The starting design was a 72-residue helical minibinder aimed at an Agrococcus protein containing an antitoxin Xre/MbcA/ParS-like toxin-binding domain. Its first helix lay across target helices and an acidic loop, with the second and third helices adding contacts alongside. All structures and binding outcomes here came from computation, not experiment.

Target sequence: MRDKSLRLTVAFRESELPIIEQAAHRLGMSVSDYASYALSRMATQELGHGARAADLNSERYPSRRSLRPVRERALMPMPEVVRQLREFLGPQLLSLTVDASVDQIKSWAREDTQPQGDHERRLREAHEVWQLVVSVESSKTTRAWWMSMKDGLDDLSPAEAIAKDQAAAVMSVARDFLEAG

Starting binder: MTREERRTRLFATLIRLYVRENVGEYDDAESLADAVLEWAEEMGYIDVMGRKPMEELIDIVVEIVLEEEEEA

Folding the sequences together gives this model.
């Protein structure tokens, strides 16, 4: 569990909630996480130079020429996601997890090509699962967990389950694992 | 397929990927197999598979890859 963030209570008009929920869903965030992300981004924009495109549905983060630190914290660029996962899982386990060749993974990390579709989703999902487990376990324990068959995944390992687009189940199993430990 | 057989095939896939990336860096099968075992221990795979089954699997996969290199 990350320590300390301040907690704020915010209210929305009832007519705004469906829009906010849809936007959060498109980015793979809870409404709470989306609100925190959006508020931080707006504050950075108020302190920065020039306007940016206000498109929260962009496949890539919007450009800001003068201020970038909050964007980098709020949404990690895909090449960095790939590099972190490759470093921690190793290229062989990552290849299995996202159902892509080791050569594809190298190409993505070097920015020669970009993951799209299922690969992009699996990378984001794997990164989220990994961040959760490694926050309280060693990298070695996390990799062992990643390869171990789980009853809650119909005897799939987390690696296999993510490749089969079952990351929601993997996240649930991950939370159970951390609660027991 | 049994749970043990599935686990073995999964690890054989990982070992094969590692061996093919590293085969040229070692002079013989024994040194390569030792390196693969060290890698498997560092990654945490021994905890999942068990040391003896992992050693046996590594020896098999190394032999297969080296035979493939000779035939190529």
């Amino acid at each position: 569990m990350r320590d300390k963030s301040l907690r704020l209570t915010v209210a929305f008009r009832e007519s705004e909630l469906p829009i906010i929920e849809q936007a959060a869903h498109r980015l793979g965030m809870s409404v709470s996480d989306y609100a925190s992300y959006a508020l931080s981004r707006m504050a950075t924009q108020e302190l920065g130079h020039g306007a940016r495109a206000a498109d929260l549905n962009s496949e890539r983060y919007p450009s800001r020429r003068s201020l970038r630190p909050v964007r980098e914290r709020a949404l990690m660029p895909m090449p960095e996601v790939v590099r972190q996962l490759r470093e921690f899982l190793g290229p062989q386990l990552l290849s299995l997890t996202v159902d892509a060749s080791v050569d594809q993974i190298k190409s993505w990390a070097r920015e020669d090509t970009q993951p799209q579709g299922d690969h992009e989703r699996r990378l984001r999902e794997a990164h989220e699962v990994w961040q959760l487990v490694v926050s309280v376990e060693s990298s070695k324990t996390t990799r062992a967990w990643w390869m171990s068959m789980k009853d809650g995944l119909d005897d799939l390992s987390p690696a296999e389950a993510i490749a089969k687009d079952q990351a929601a189940a993997v996240m649930s199993v991950a939370r159970d694992f951390l609660e027991a430990g | 397929m049994t749970r043990e057989e599935r686990r073995t095939r999964l690890f054989a896939t990982l070992i094969r990927l590692y061996v093919r990336e590293n085969v040229g860096e070692y002079d013989d099968a024994e040194s390569l197999a030792d390196a693969v075992l060290e890698w498997a221990e560092e990654m945490g795979y021994i905890d999942v598979m068990g040391r003896k089954p992992m050693e046996e699997l590594i020896d098999i996969v190394v032999e297969i890859v080296l035979e493939e290199e000779e035939e190529a």

The binder's Leu10, Phe11, Leu14 and Tyr45 gathered around target Met147, while its Arg3 and Arg6 paired with acidic target residues. Each candidate was built on the incumbent, the best design so far.

## Candidate 1

Arg6Leu + Leu14Tyr + Glu21Thr + Glu41Met was predicted to reduce affinity sharply relative to the starting design. No reliable binding arrangement emerged. The changes removed partners for target Glu160 and Lys106 and put a bulky ring where Leu14 had met target Leu93, Leu96 and Met147, but their effects could not be separated.

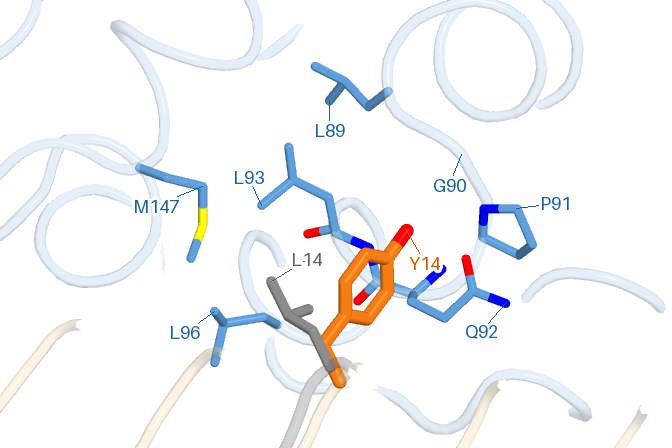
Leu14Tyr laid onto the earlier design's pose near target Gln92, Leu93, Leu96 and Met147, with the old side chain gray, the new one orange and target residues blue. The close-ups each come from a single predicted structure, whose polar contacts are dashed; only those that persist from model to model count as bonds in the text.

## Candidate 2

With Leu17Gln + Glu41Tyr introduced, modelled binding weakened greatly. Binder Leu17 had rested against target Gln92, and the backbone of Glu41 had hydrogen-bonded to target Lys140. The candidate could not be placed confidently, and either change might have been responsible.

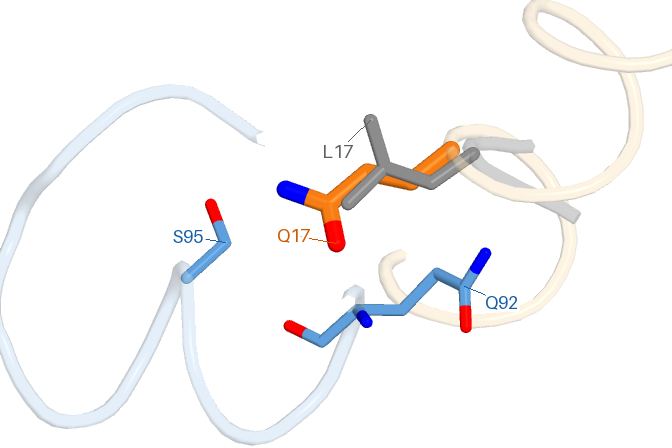
Leu17Gln beside target Gln92 and Ser95.

## Candidate 3

Arg6Lys was predicted to be affinity-enhancing and became the incumbent. The lysine stayed against target Met149 but gave up arginine's salt bridge to Glu160 and hydrogen bond to the Asp155 backbone. Binder Leu17 also reached target Leu96, so better seating of the helix may have outweighed those losses.

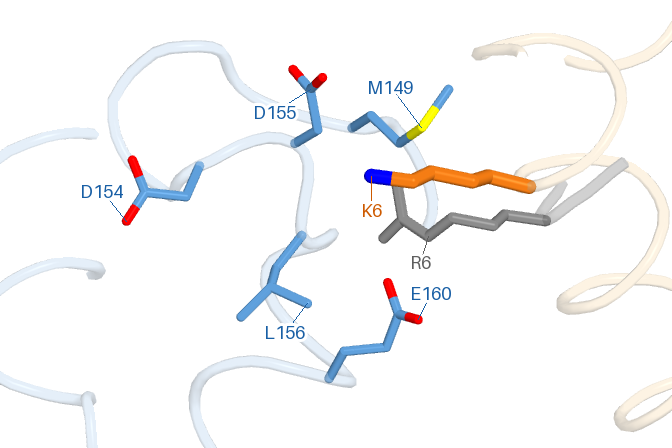
Arg6Lys near target Met149, Asp155 and Glu160.

## Candidate 4

Arg3Lys + Met43Leu, compared with the incumbent, lowered predicted affinity substantially. Binder Lys3 kept the salt bridge to target Asp151 but not Asp155, while Leu43 retained the contacts with target Arg143. Despite some new contacts elsewhere, binder Leu14, Leu17 and Glu41 lost target Met147, Leu96 and Lys140, respectively, suggesting a shifted fit.

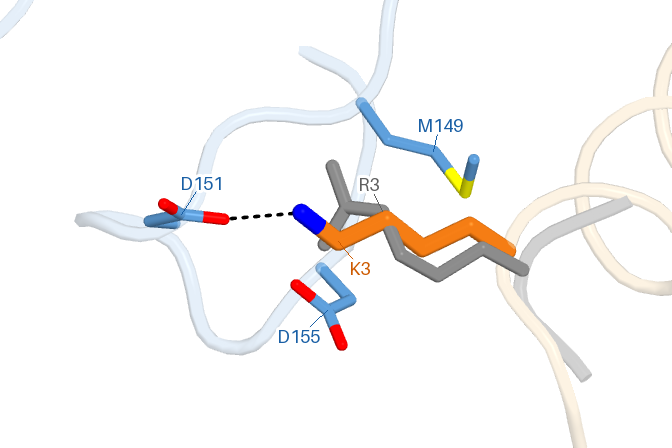
Arg3Lys near target Met149, Asp151 and Asp155.

## Candidate 5

When Arg3Gln + Arg7Gly was introduced, computed binding became far weaker, with no dependable placement. Both arginines had lain against target Met149, and Arg3 had paired with target Asp151 and Asp155. Lost charge and glycine's tendency to loosen helices were both plausible causes.

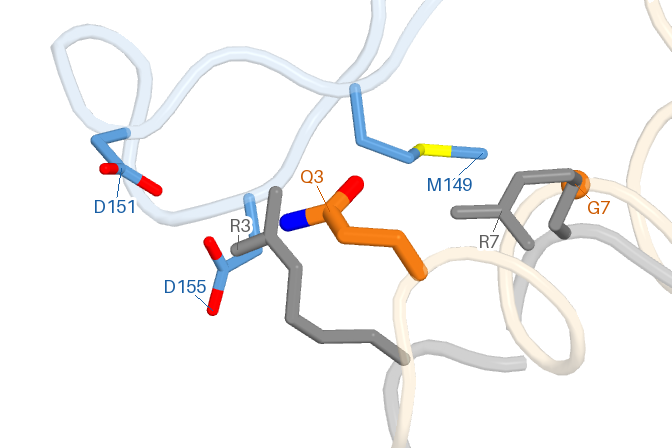
Arg3Gln + Arg7Gly near target Met149, Asp151 and Asp155.

## Candidate 6

The prediction for Arg3Ser + Leu17Ile was strongly affinity-reducing. The short, neutral serine made no lasting contact, abandoning the target's Met149, Asp151 and Asp155. Binder Ile17 kept target Gln92 but lost Leu96, perhaps because its branching restricted its reach. Contacts gained elsewhere apparently did not compensate.

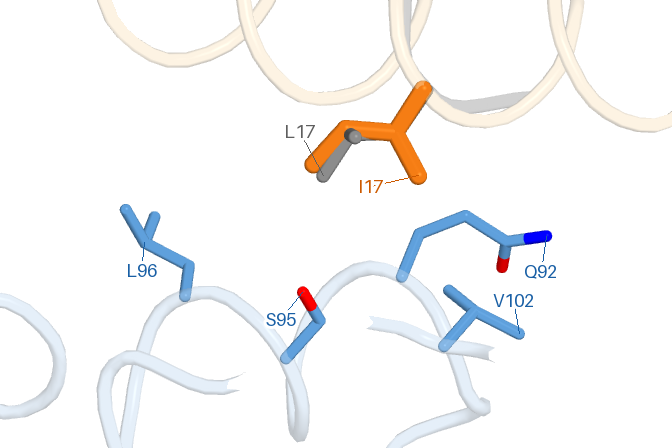
Leu17Ile among target Gln92, Ser95, Leu96 and Val102.

## Candidate 7

Tyr18Gln + Glu21Gln was predicted to leave affinity far below the incumbent's. Binder Gln18 hydrogen-bonded to target Gln92 where the ring had packed. Neutralizing Glu21 removed a like-charge approach to target Asp103, but also the salt bridge to Lys106. Binder Leu17 slipped off target Leu96, so the new hydrogen bond seemed a poor trade.

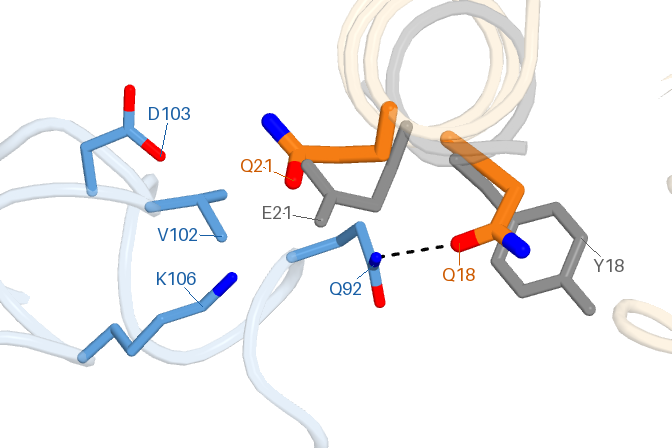
Tyr18Gln + Glu21Gln near target Gln92, Asp103 and Lys106.

## Candidate 8

With Arg3Lys + Thr13Arg in the binder, modelled binding improved, and both changes were carried forward. Here Lys3 kept the salt bridges to target Asp151 and Asp155. Arg13 lay against target Leu96, which threonine had only grazed, although binder Glu42 lost its backbone hydrogen bond to target Arg143. The longer side chain may have helped, but it was not tested alone.

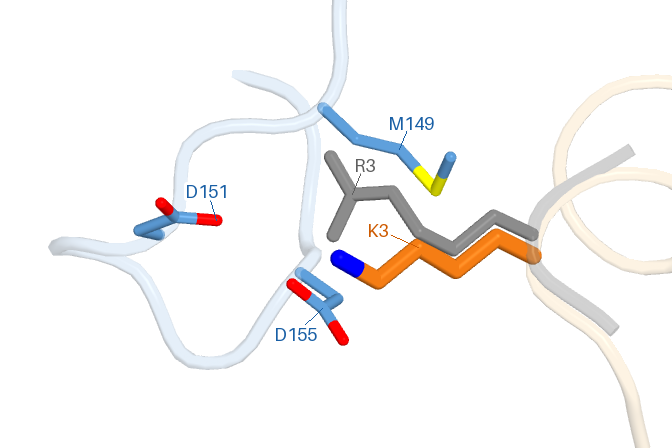
Arg3Lys beside target Met149, Asp151 and Asp155.

## Candidate 9

Met43Leu alone was computed to be strongly affinity-reducing. Leucine kept the packing and backbone hydrogen bond with target Arg143, but binder Glu41 lost its bond to target Lys140, as in candidate 4. The contacts hardly explained so large a drop, though flexible, unbranched methionine may have fitted better.

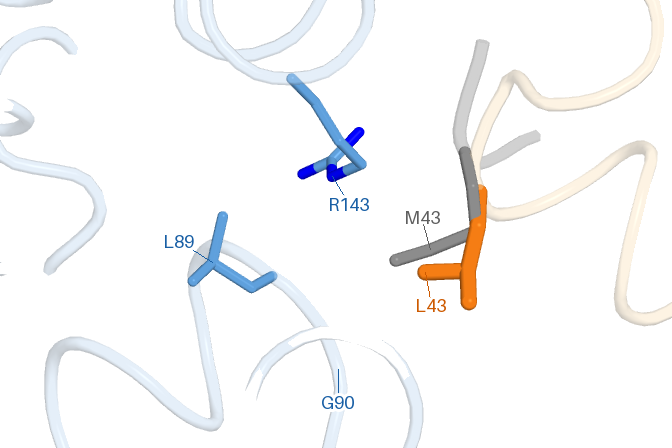
Met43Leu near target Leu89, Gly90 and Arg143.

## Candidate 10

Leu17Phe, set against the incumbent, was predicted to cut affinity heavily. The ring kept leucine's contacts with target Gln92 and Leu96 and added Val102. Nothing in the contacts accounted for the loss, and touching more of the target was evidently no guarantee of a better prediction.

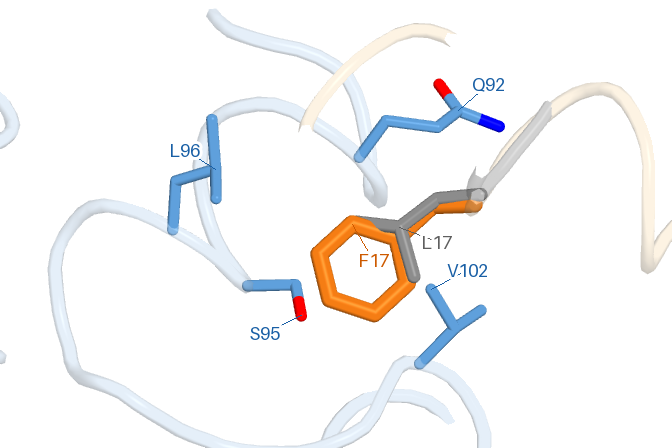
Leu17Phe among target Gln92, Leu96 and Val102.

## Candidate 11

Once Val48Asp was introduced, computed binding weakened. Valine had sat against target Ala144, whereas aspartate only brushed Ser148, and binder Glu41 again lost its bond to target Lys140. A charged group probably suited this small nonpolar patch poorly.

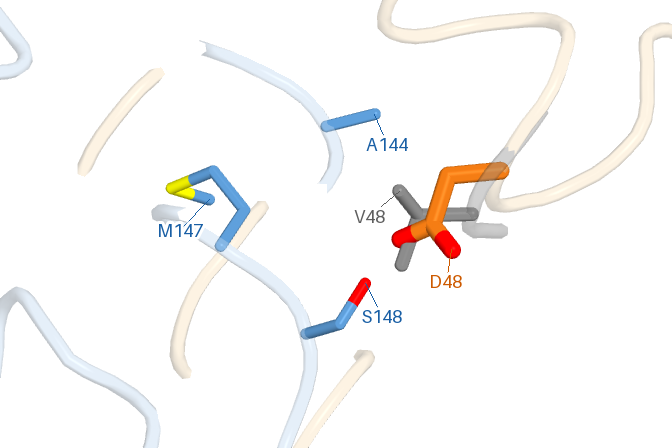
Val48Asp near target Ala144, Met147 and Ser148.

## Candidate 12

Lys3Arg + Leu10Val + Phe11Ile + Arg13Val came out as strongly affinity-reducing in the prediction, with no trustworthy docking. Binder Leu10 and Phe11 had covered target Met147, and Arg13 had covered target Leu96. Their smaller, beta-branched replacements may have underfilled the interface or weakened the helix.

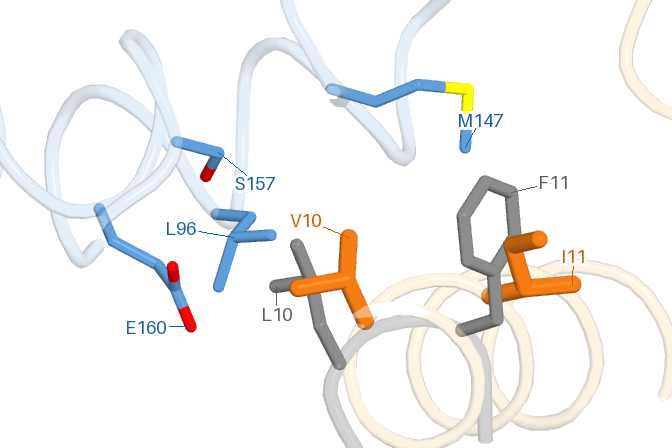
Leu10Val + Phe11Ile near target Leu96, Met147 and Glu160.

## Candidate 13

Arg7Gln + Leu10Phe + Ala29Pro + Tyr45Leu was predicted to enhance affinity over the incumbent, and all were kept. Where binder Leu10 had touched target Met147 and Glu160, Phe10 also reached Leu93, Leu96, Met149 and Ala159, apparently filling a largely nonpolar hollow. Gln7 stayed against target Met149 and added hydrogen bonds to the backbone of Met147 and Met149. Leu45 preserved contact with target Met147, and Pro29 stayed clear of the interface.

Binder Arg13 gained a salt bridge to target Glu160, while Lys3 traded its bridge to target Asp155 for packing, and Leu14 lost target Met147. No single change could be credited.

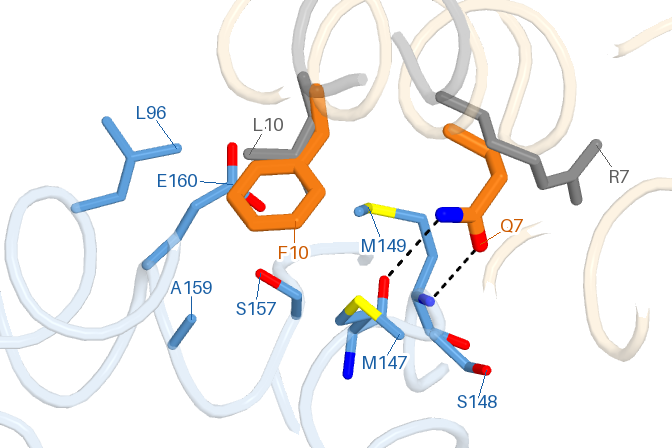
Leu10Phe + Arg7Gln among target Leu96, Met147, Met149, Ala159 and Glu160.

## Candidate 14

With Leu14Asp introduced, predicted binding weakened drastically, and no convincing complex formed. Leucine had nestled against target Gln92, Leu93 and Leu96. Aspartate probably failed both to fill that space and to find a partner for its charge.

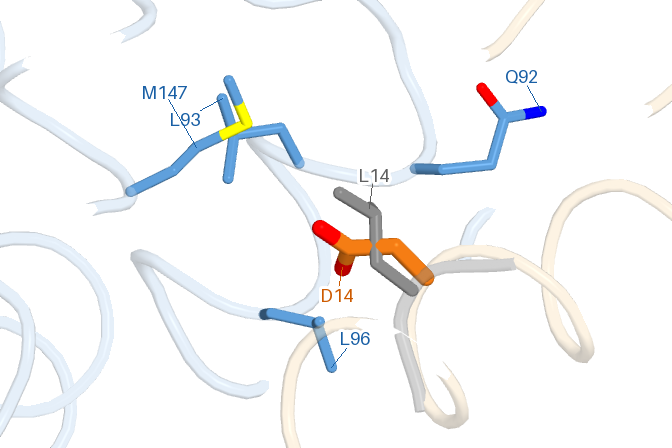
Leu14Asp laid onto the earlier design's pose near target Gln92, Leu93 and Leu96.

## Candidate 15

Glu41Asp was predicted to be roughly affinity-neutral, so the incumbent stayed. Aspartate kept the backbone hydrogen bond to target Lys140 and added a salt bridge to it. Competition from water may have limited that pairing's value.

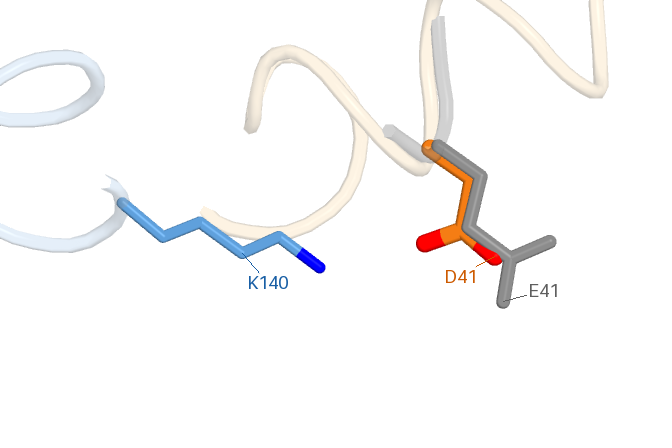
Glu41Asp beside target Lys140.

## What the target wanted

Candidate 13 was the best design overall, with a confidently modelled interface and far better predicted binding than the start. It carried Arg3Lys + Arg6Lys + Arg7Gln + Leu10Phe + Thr13Arg + Ala29Pro + Tyr45Leu.

Final binder: MTKEEKQTRFFARLIRLYVRENVGEYDDPESLADAVLEWAEEMGLIDVMGRKPMEELIDIVVEIVLEEEEEA

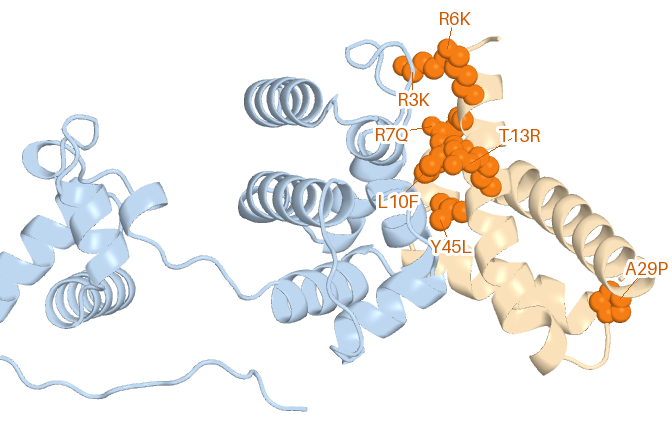
The final complex, with the target pale blue, the binder pale orange and side chains that differ from the start as orange spheres.

The predictions favored a nonpolar binder face of Phe10, Phe11, Leu14, Leu17 and Leu45 over the target's Leu93, Leu96 and Met147. They favored long, positive side chains at binder positions 3, 6 and 13, near target Asp151, Asp155 and Glu160, and the best design used Gln7 to hydrogen-bond to the target backbone. Alongside, methionine suited binder position 43 against target Arg143, valine suited position 48 against target Ala144, and either acid served at position 41.

Single changes argued against aspartate at binder positions 14 and 48, phenylalanine at 17 and leucine at 43. Less certainly, since the changes came in groups, the predictions disfavored neutralizing position 3, shrinking positions 10 and 11, and replacing Tyr18 and Glu21 with glutamine.